Side-chain recognition between a minibinder and glutaredoxin

The starting design is a helical minibinder of 84 residues, modelled against a patch of loops and helices on glutaredoxin, a small thiol redox protein. Nothing here has been assayed: the structures and all effects on binding are computed predictions.

Target sequence: MANIEIYTKATCPFCHRAKALLNSKGVSFQEIAIDGDAVKREEMIKRSGRTTVPQIFIDAQHIGGCDDLYALDARGGLDPLLR

Starting binder sequence: NRLKRRIKVASKGFLRRMRKFLHREFRKLFIPGFANLVLKMSDEEFVLVLQDMVDSAERLIAEGPDPEARFYRKFYDFAEANVN

Predicted complex (target, then binder):
């Protein structure tokens, strides 16, 4: 089982969109909410080099944001990582 | 910032226009549950959502081009044009 982490905010539409793709694959993921949590926000920034949500990691590999996850799936690269 | 402050005191007409705009845009993103929530939440909750989205838009603009930045730029321009 792949270790999937996604950094999110409750009001983020692209976070909901990224989770919808992961849910459609039937996988579990750890959601790391940064709402009002400066420690988790700084953690996301350090790991990803980005200040925006979502940020997705699969087995500690930085995948990127929502569009990056969808692009990976469109080229057939997501399913192999989830196994 | 100035847009966030103007949103805090914006008219009900402005909020109605923003709900319609966001409902349409979120449906384009295929997140209809969130789109429907935007129509149902209180004005007070919706103001907070709008202010948080302004913060997100400003961060994406500061970080340069990003695929999601197109949505937030469209949102920001629409809000700024309609908040008066």
């Amino acid at each position: 089982m792949a270790n999937i982490e996604i950094y999110t905010k409750a009001t983020c539409p692209f976070c909901h969109r990224a989770k919808a793709l992961l849910n459609s694959k039937g996988v579990s993921f750890q959601e790391i909410a940064i709402d009002g949590d400066a420690v988790k926000r700084e953690e996301m920034i350090k790991r990803s080099g980005r200040t925006t949500v979502p940020q997705i990691f699969i087995d500690a590999q930085h995948i990127g944001g929502c569009d990056d996850l969808y692009a990976l799936d469109a080229r057939g690269g997501l399913d192999p990582l989830l196994r | 910032n100035r847009l966030k402050r103007r949103i805090k005191v914006a008219s009900k007409g402005f909020l109605r226009r923003m709900r319609k705009f966001l409902h349409r845009e979120f449906r384009k993103l295929f997140i209809p549950g969130f789109a429907n929530l935007v129509l149902k939440m209180s004005d007070e909750e919706f103001v907070l959502v709008l202010q948080d989205m302004v913060d997100s838009a400003e961060r994406l603009i500061a970080e340069g081009p990003d695929p999601e930045a197109r949505f937030y730029r469209k949102f920001y321009d629409f809000a700024e044009a309609n908040v008066n």

The binder gathers nonpolar side chains around the target's P13 and F14. Its F26, I31, F34 and F71 meet the proline, while L29, E68, F71 and Y72 meet the phenylalanine. Along the binder's fourth helix, V49 rests on target T11, D52 pairs with target K9, and L60 lies against target T52. At the start of the fifth helix, binder P67 touches target D67.

Each mutant is compared with the parent sequence, meaning the best design up to that point. All mutations are in the binder.

1. V49→Q and E68→N are made together. In the parent, V49 rests on target T11, and E68 lies against target F14 with its charge close to that of target D67. With both mutations in place, predicted binding stays level. Q49 adds a hydrogen bond to the T11 backbone, and N68 keeps the F14 contact without the charge. These apparent gains may be small or offset by other costs, and neither mutation is kept.

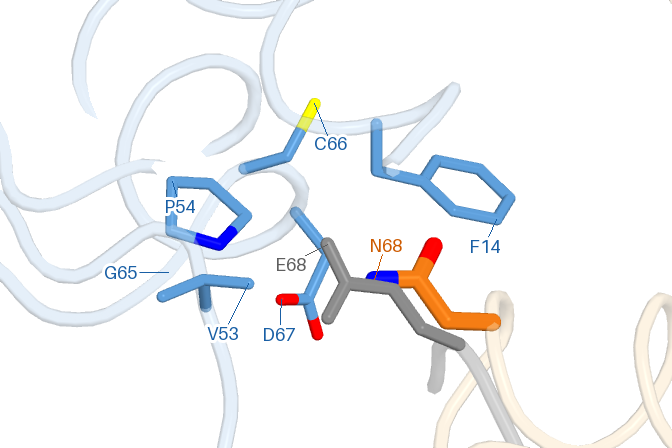
E68→N, with the old side chain in gray, the new one in orange, and target F14, V53, P54, G65, C66 and D67 in blue. Throughout, dashed lines are the polar contacts of just the one model drawn; a bond that most other predictions lack is treated as absent in the text.

2. F26→A removes a ring from the second helix that lies against target P13. The mutation is likely neutral for binding in the model, and the parent sequence stands. The alanine cannot be placed reliably, so contacts do not explain the tolerance. Other binder residues may cover the proline well enough.

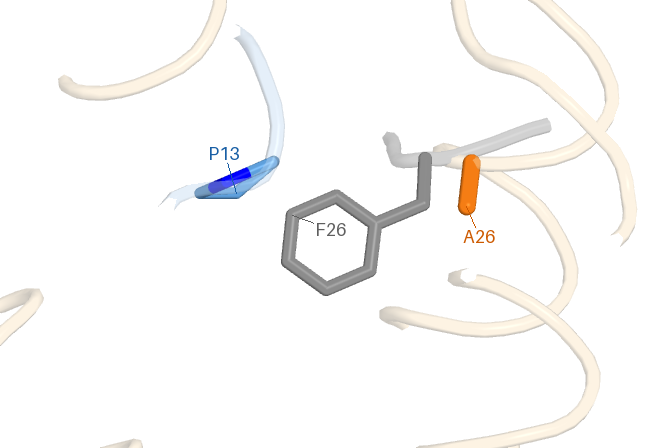
F26→A beside target P13.

3. D52→L replaces the fourth-helix aspartate that forms a salt bridge with target K9 and a hydrogen bond with target T11. The modelled complex suggests that this loosens binding, and the mutation is set aside. The leucine's position is uncertain, but a hydrocarbon side chain can make neither polar interaction, which probably accounts for the loss.

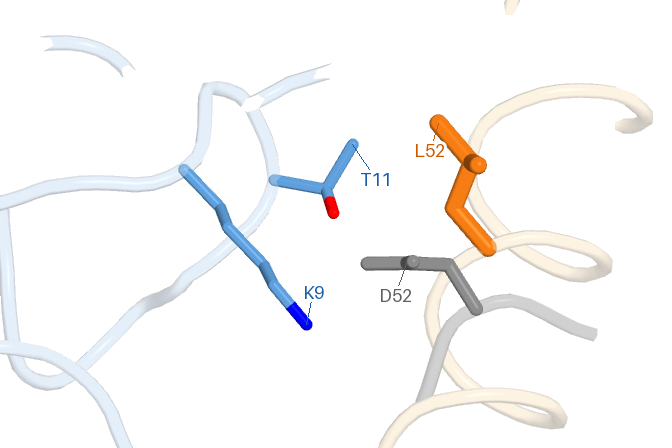
D52→L with target K9 and T11.

4. R59→D reverses a positive charge on the fourth helix that sits near the positive target K9. With aspartate in place, computed binding is about the same, and the parent is retained. D59 only grazes target T51 and T52 and forms no salt bridge with K9, perhaps because it is too short to reach.

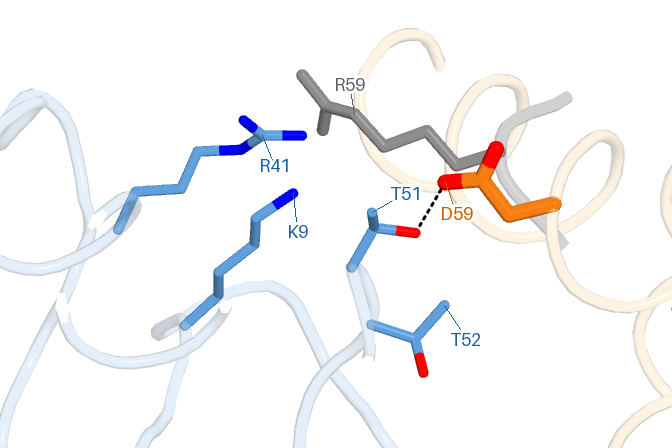
R59→D among target K9, R41, T51 and T52.

5. F26→H exchanges the phenyl ring on target P13 for an imidazole. This is predicted to be detrimental to binding, so F26 stays. The model gives no dependable placement for the histidine. Since alanine is tolerated, lost bulk is an unlikely cause, and the cost of partly burying a polar ring is more plausible.

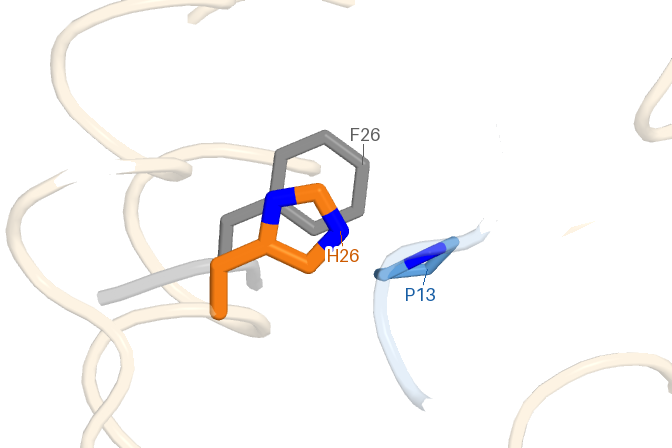
F26→H beside target P13.

6. E68→S shortens and neutralizes the side chain that touches target F14 and approaches target D67. The modelled complex suggests tighter binding, and this mutant becomes the parent sequence. Serine keeps the F14 contact without setting one acid beside another. Asparagine also removes the charge, yet brings no gain alongside V49→Q, so the small size of serine probably matters too.

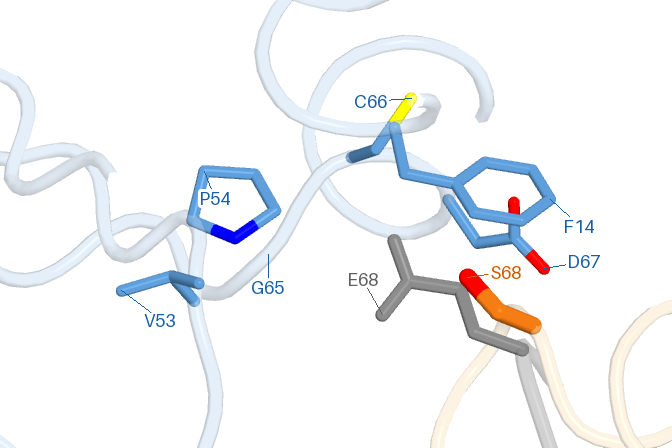
E68→S with target F14, V53, P54, G65, C66 and D67.

7. F34→I puts a branched aliphatic residue in the third helix, where the ring spans target T11, P13 and H16. With isoleucine in place, predicted binding falls sharply, and the mutation is dropped. Its new contacts are uncertain. Both residues are hydrophobic, which suggests that this site depends on the reach and flat face of the ring.

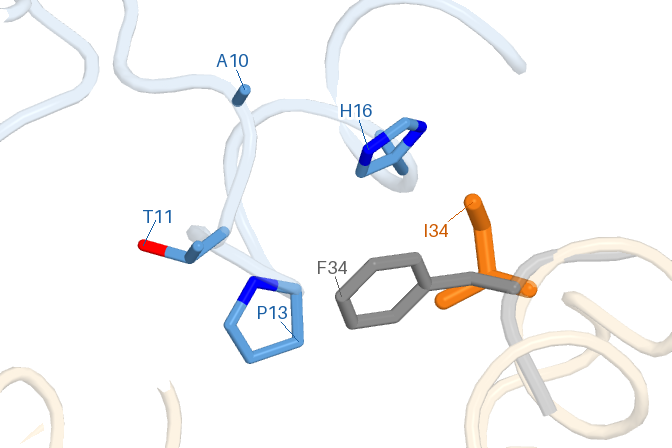
F34→I laid onto the parent's pose, with target A10, T11, P13 and H16.

8. R59→A trims an arginine that, in the current parent, touches target T52 and lies near the like charges of target K9 and R41. The change is expected to be neutral for binding, and the parent stands. Alanine makes only glancing contact with target T51 and T52. As with aspartate, any relief from repulsion may be small or balanced by lost packing.

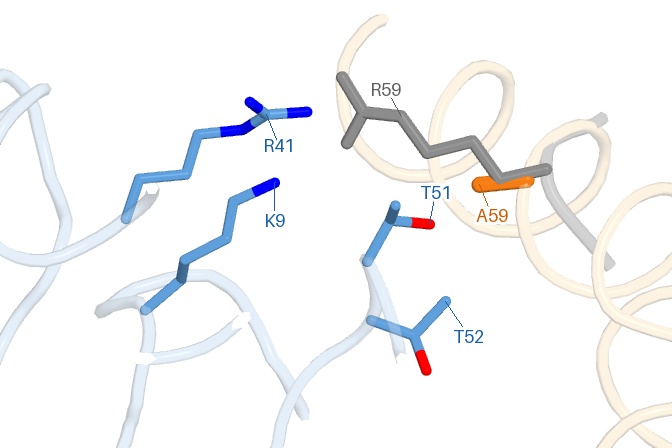
R59→A among target K9, R41, T51 and T52.

9. D52→Q substitutes a longer, neutral amide for the carboxylate that engages target K9 and T11. The model indicates looser binding, so D52 remains. Glutamine has no well-defined placement. It can form hydrogen bonds but no salt bridge, so polarity alone appears insufficient without the charge or shorter reach of aspartate.

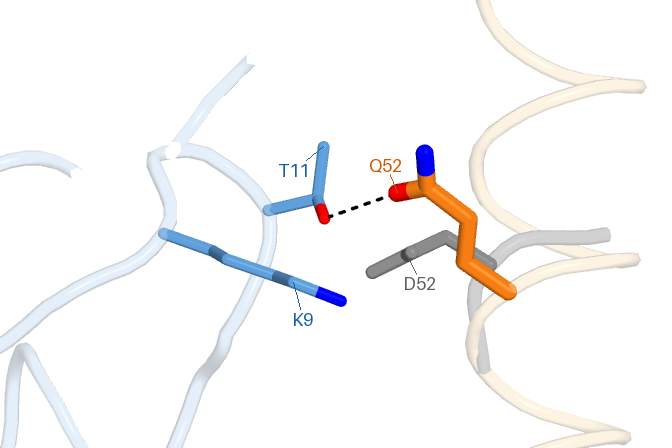
D52→Q with target K9 and T11.

10. F26→M and D52→Q together alter the ring on target P13 and the acid linked to target K9 and T11. With the pair in place, computed binding falls, and neither is kept. Neither new side chain can be located with confidence. D52→Q alone is enough to give a loss, leaving the effect of methionine unresolved beyond its failure to compensate.

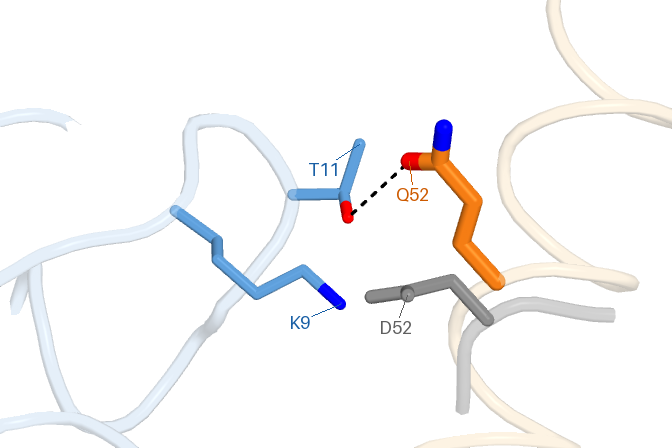
The D52→Q site of the double mutant, with target K9 and T11.

11. I31→M changes a loop residue that nestles against target P13, H16 and R17. The mutation is predicted to harm binding and is not carried forward. Methionine still touches P13 and R17 but loses H16. The compact, branched isoleucine seems to fill this spot better than a flexible chain of similar volume.

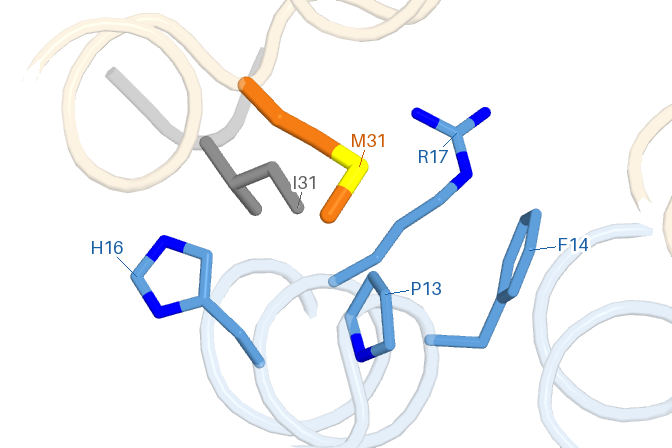
I31→M among target P13, F14, H16 and R17.

12. D52→I places a branched hydrocarbon where aspartate bonds to target K9 and T11. The modelled complex suggests much looser binding, and the parent is unchanged. No reliable geometry emerges for the isoleucine. Like leucine, it cannot supply either polar interaction, and its branch close to the backbone may also suit the helix poorly.

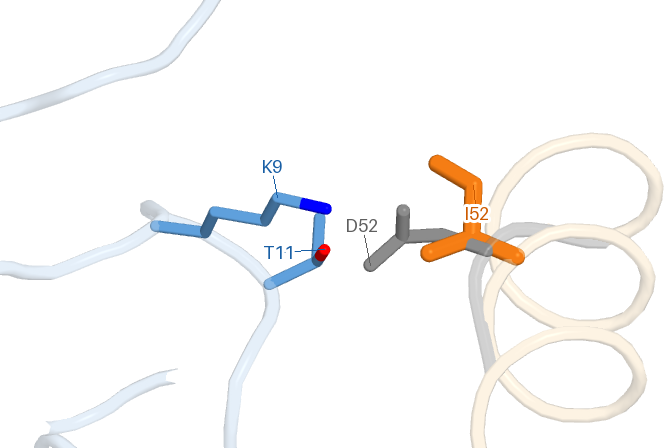
D52→I with target K9 and T11.

13. F71→M replaces a fifth-helix ring that, in this parent, rests on target F14. With methionine in place, predicted binding holds steady, and the mutation is not adopted. M71 preserves the F14 contact, suggesting that a flexible nonpolar chain can do about as much here as a phenyl ring.

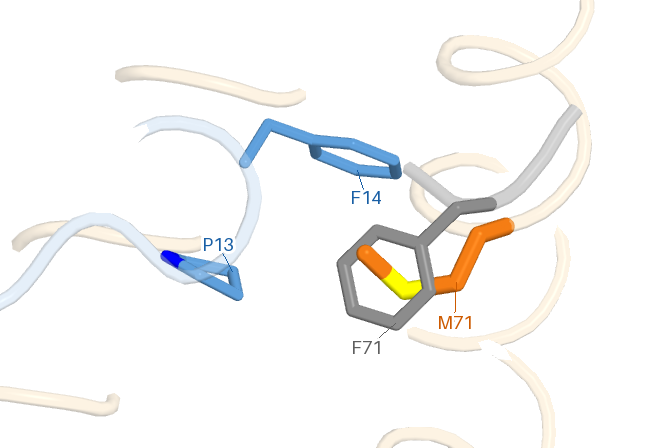
F71→M beside target P13 and F14.

14. D66→S alters a residue in the loop before the fifth helix that has no consistent contact with the target. The mutation is predicted to be strongly beneficial for binding and joins E68→S in the parent sequence. S66 forms a hydrogen bond with target D67. The likely advantage is that a hydroxyl can donate to this carboxylate, whereas aspartate would tend to repel it.

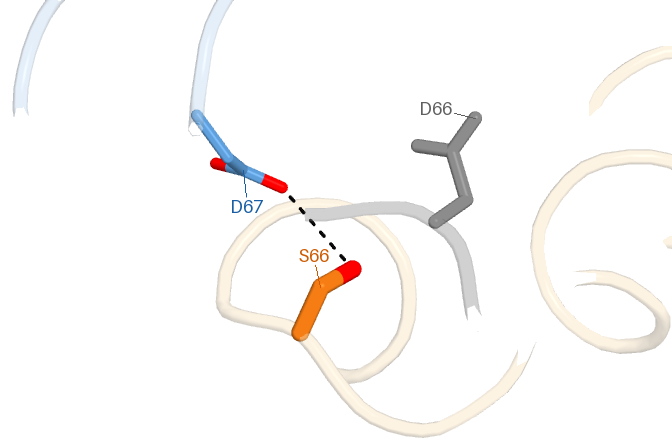
D66→S near target D67, with the old binder laid onto the new pose.

15. L60→T puts a smaller, more polar residue on the fourth helix, where leucine lies against target T52. The modelled complex suggests tighter binding, and T60 enters the parent sequence. Threonine scarcely reaches T52, so its contacts do not explain the gain. Removing bulk may let neighbouring residues settle more comfortably against this target loop.

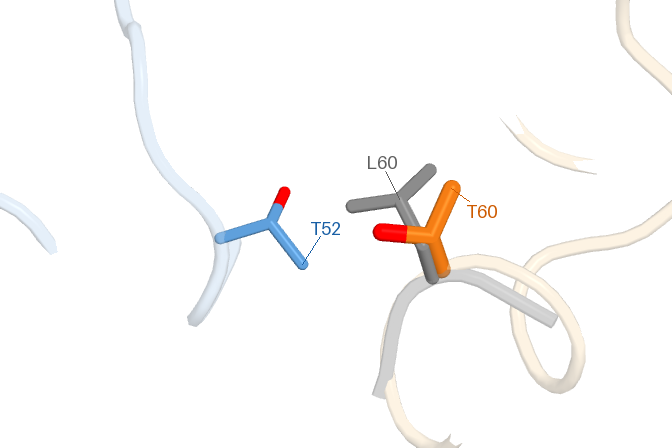
L60→T beside target T52.

16. S68→T adds a methyl group to a serine that now touches target F14 and holds target D67 through both backbone and side-chain hydrogen bonds. With threonine in place, computed binding falls, and serine is retained. T68 makes the same kinds of contact, leaving no obvious cause. The extra branch may crowd a close fit or strain the start of the helix.

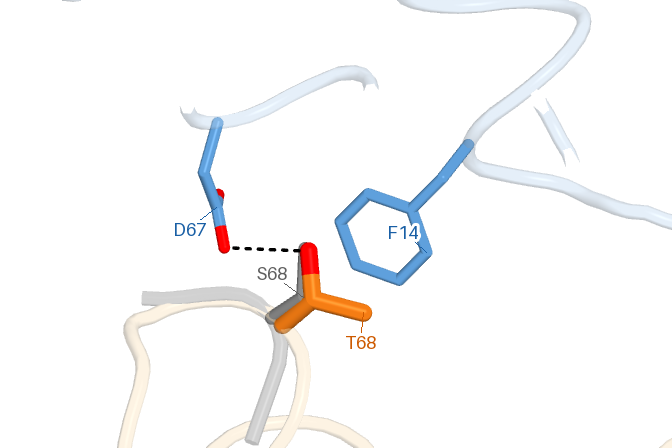
S68→T with target F14 and D67.

17. R59→A and F71→W are combined. The arginine lies near target K9 and R41, and the phenylalanine rests on target F14. The pair is expected to benefit binding, and both mutations pass into the parent sequence. A59 only brushes target T52, while W71 covers target P13 as well as F14, and binder M53 gains a contact with P13. The neutral result for R59→A alone points toward the larger ring as the main contributor, although that comparison uses an earlier parent.

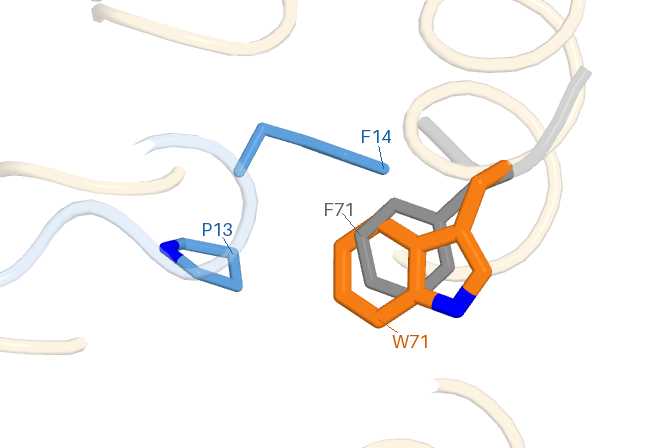
The F71→W site of the double mutant, with target P13 and F14.

18. L29→K introduces a charge in the second helix, where leucine lies against target F14 and R17 and makes a backbone hydrogen bond to R17. The model suggests that binding loosens greatly, so L29 stays. Lysine keeps the backbone bond but loses both packing contacts. The loss of nonpolar cover, perhaps compounded by a positive charge near R17, is the likely cause.

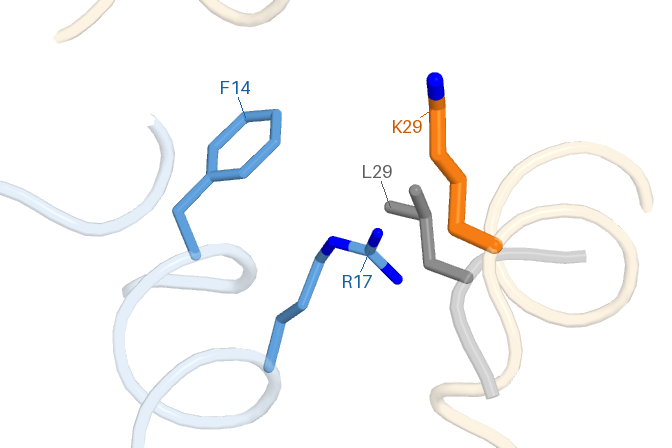
L29→K beside target F14 and R17.

19. S68→N sets an amide in place of the hydroxyl at the position that touches target F14 and hydrogen bonds to target D67. With asparagine in place, predicted binding falls steeply, and the parent stands. N68 touches both residues and keeps the backbone bond, but the side-chain hydrogen bond to D67 is gone. Taken with glutamate and threonine, this suggests a site best fitted by a very small donor.

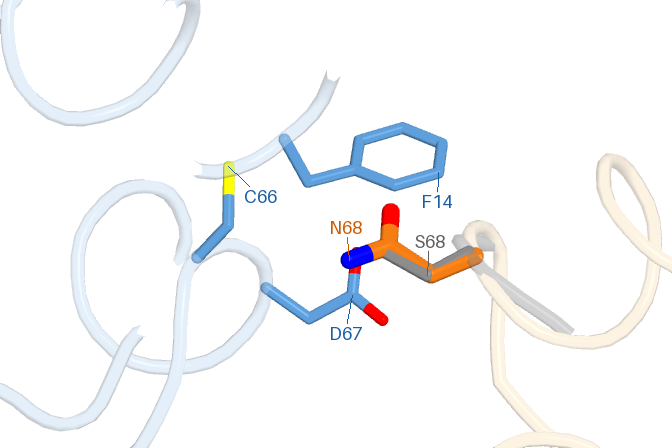
S68→N with target F14, C66 and D67.

The best design of the series is mutant 17, which carries R59→A, L60→T, D66→S, E68→S and F71→W. It is predicted to bind far better than the starting design. Its interface is modelled with confidence and also includes a hydrogen bond from binder E63 to target T52.

Final binder sequence: NRLKRRIKVASKGFLRRMRKFLHREFRKLFIPGFANLVLKMSDEEFVLVLQDMVDSAEATIAEGPSPSARWYRKFYDFAEANVN

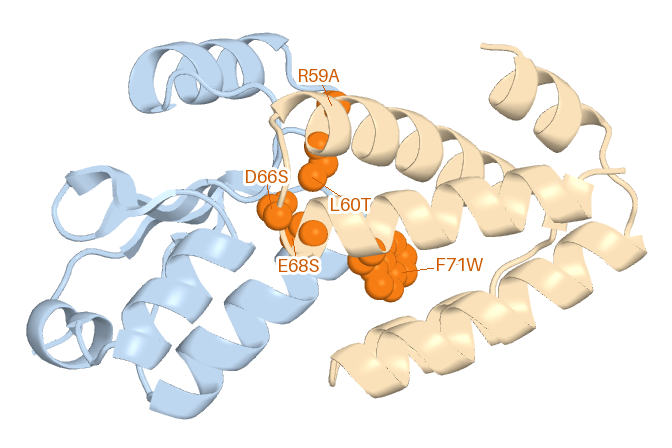
The whole final complex, with the target in pale blue, the binder in pale orange, and side chains that differ from the start as orange spheres.

The predictions favor a binder that covers the target's P13 and F14 and their neighbours with nonpolar side chains of suitable shape. In this scaffold, that means leucine at binder position 29, branched isoleucine at 31 and an aromatic ring at 34. Lysine at 29 and isoleucine at 34 carry large predicted penalties, and methionine at 31 a more moderate one. Position 71 accepts methionine in place of phenylalanine, and tryptophan, introduced together with A59, appears to serve best. Position 26 can give up its ring for alanine, but histidine is disfavored.

Around this nonpolar centre, the predictions favor closely matched polar partners. Target K9 and T11 are best met by aspartate at binder position 52, where both hydrocarbons and a neutral amide fall short. Target D67 is best met by serines at binder positions 66 and 68, with acids avoided at both and larger side chains avoided at 68. Near target T52, threonine is preferred to leucine at binder position 60, while the charge at 59 makes little predicted difference by itself.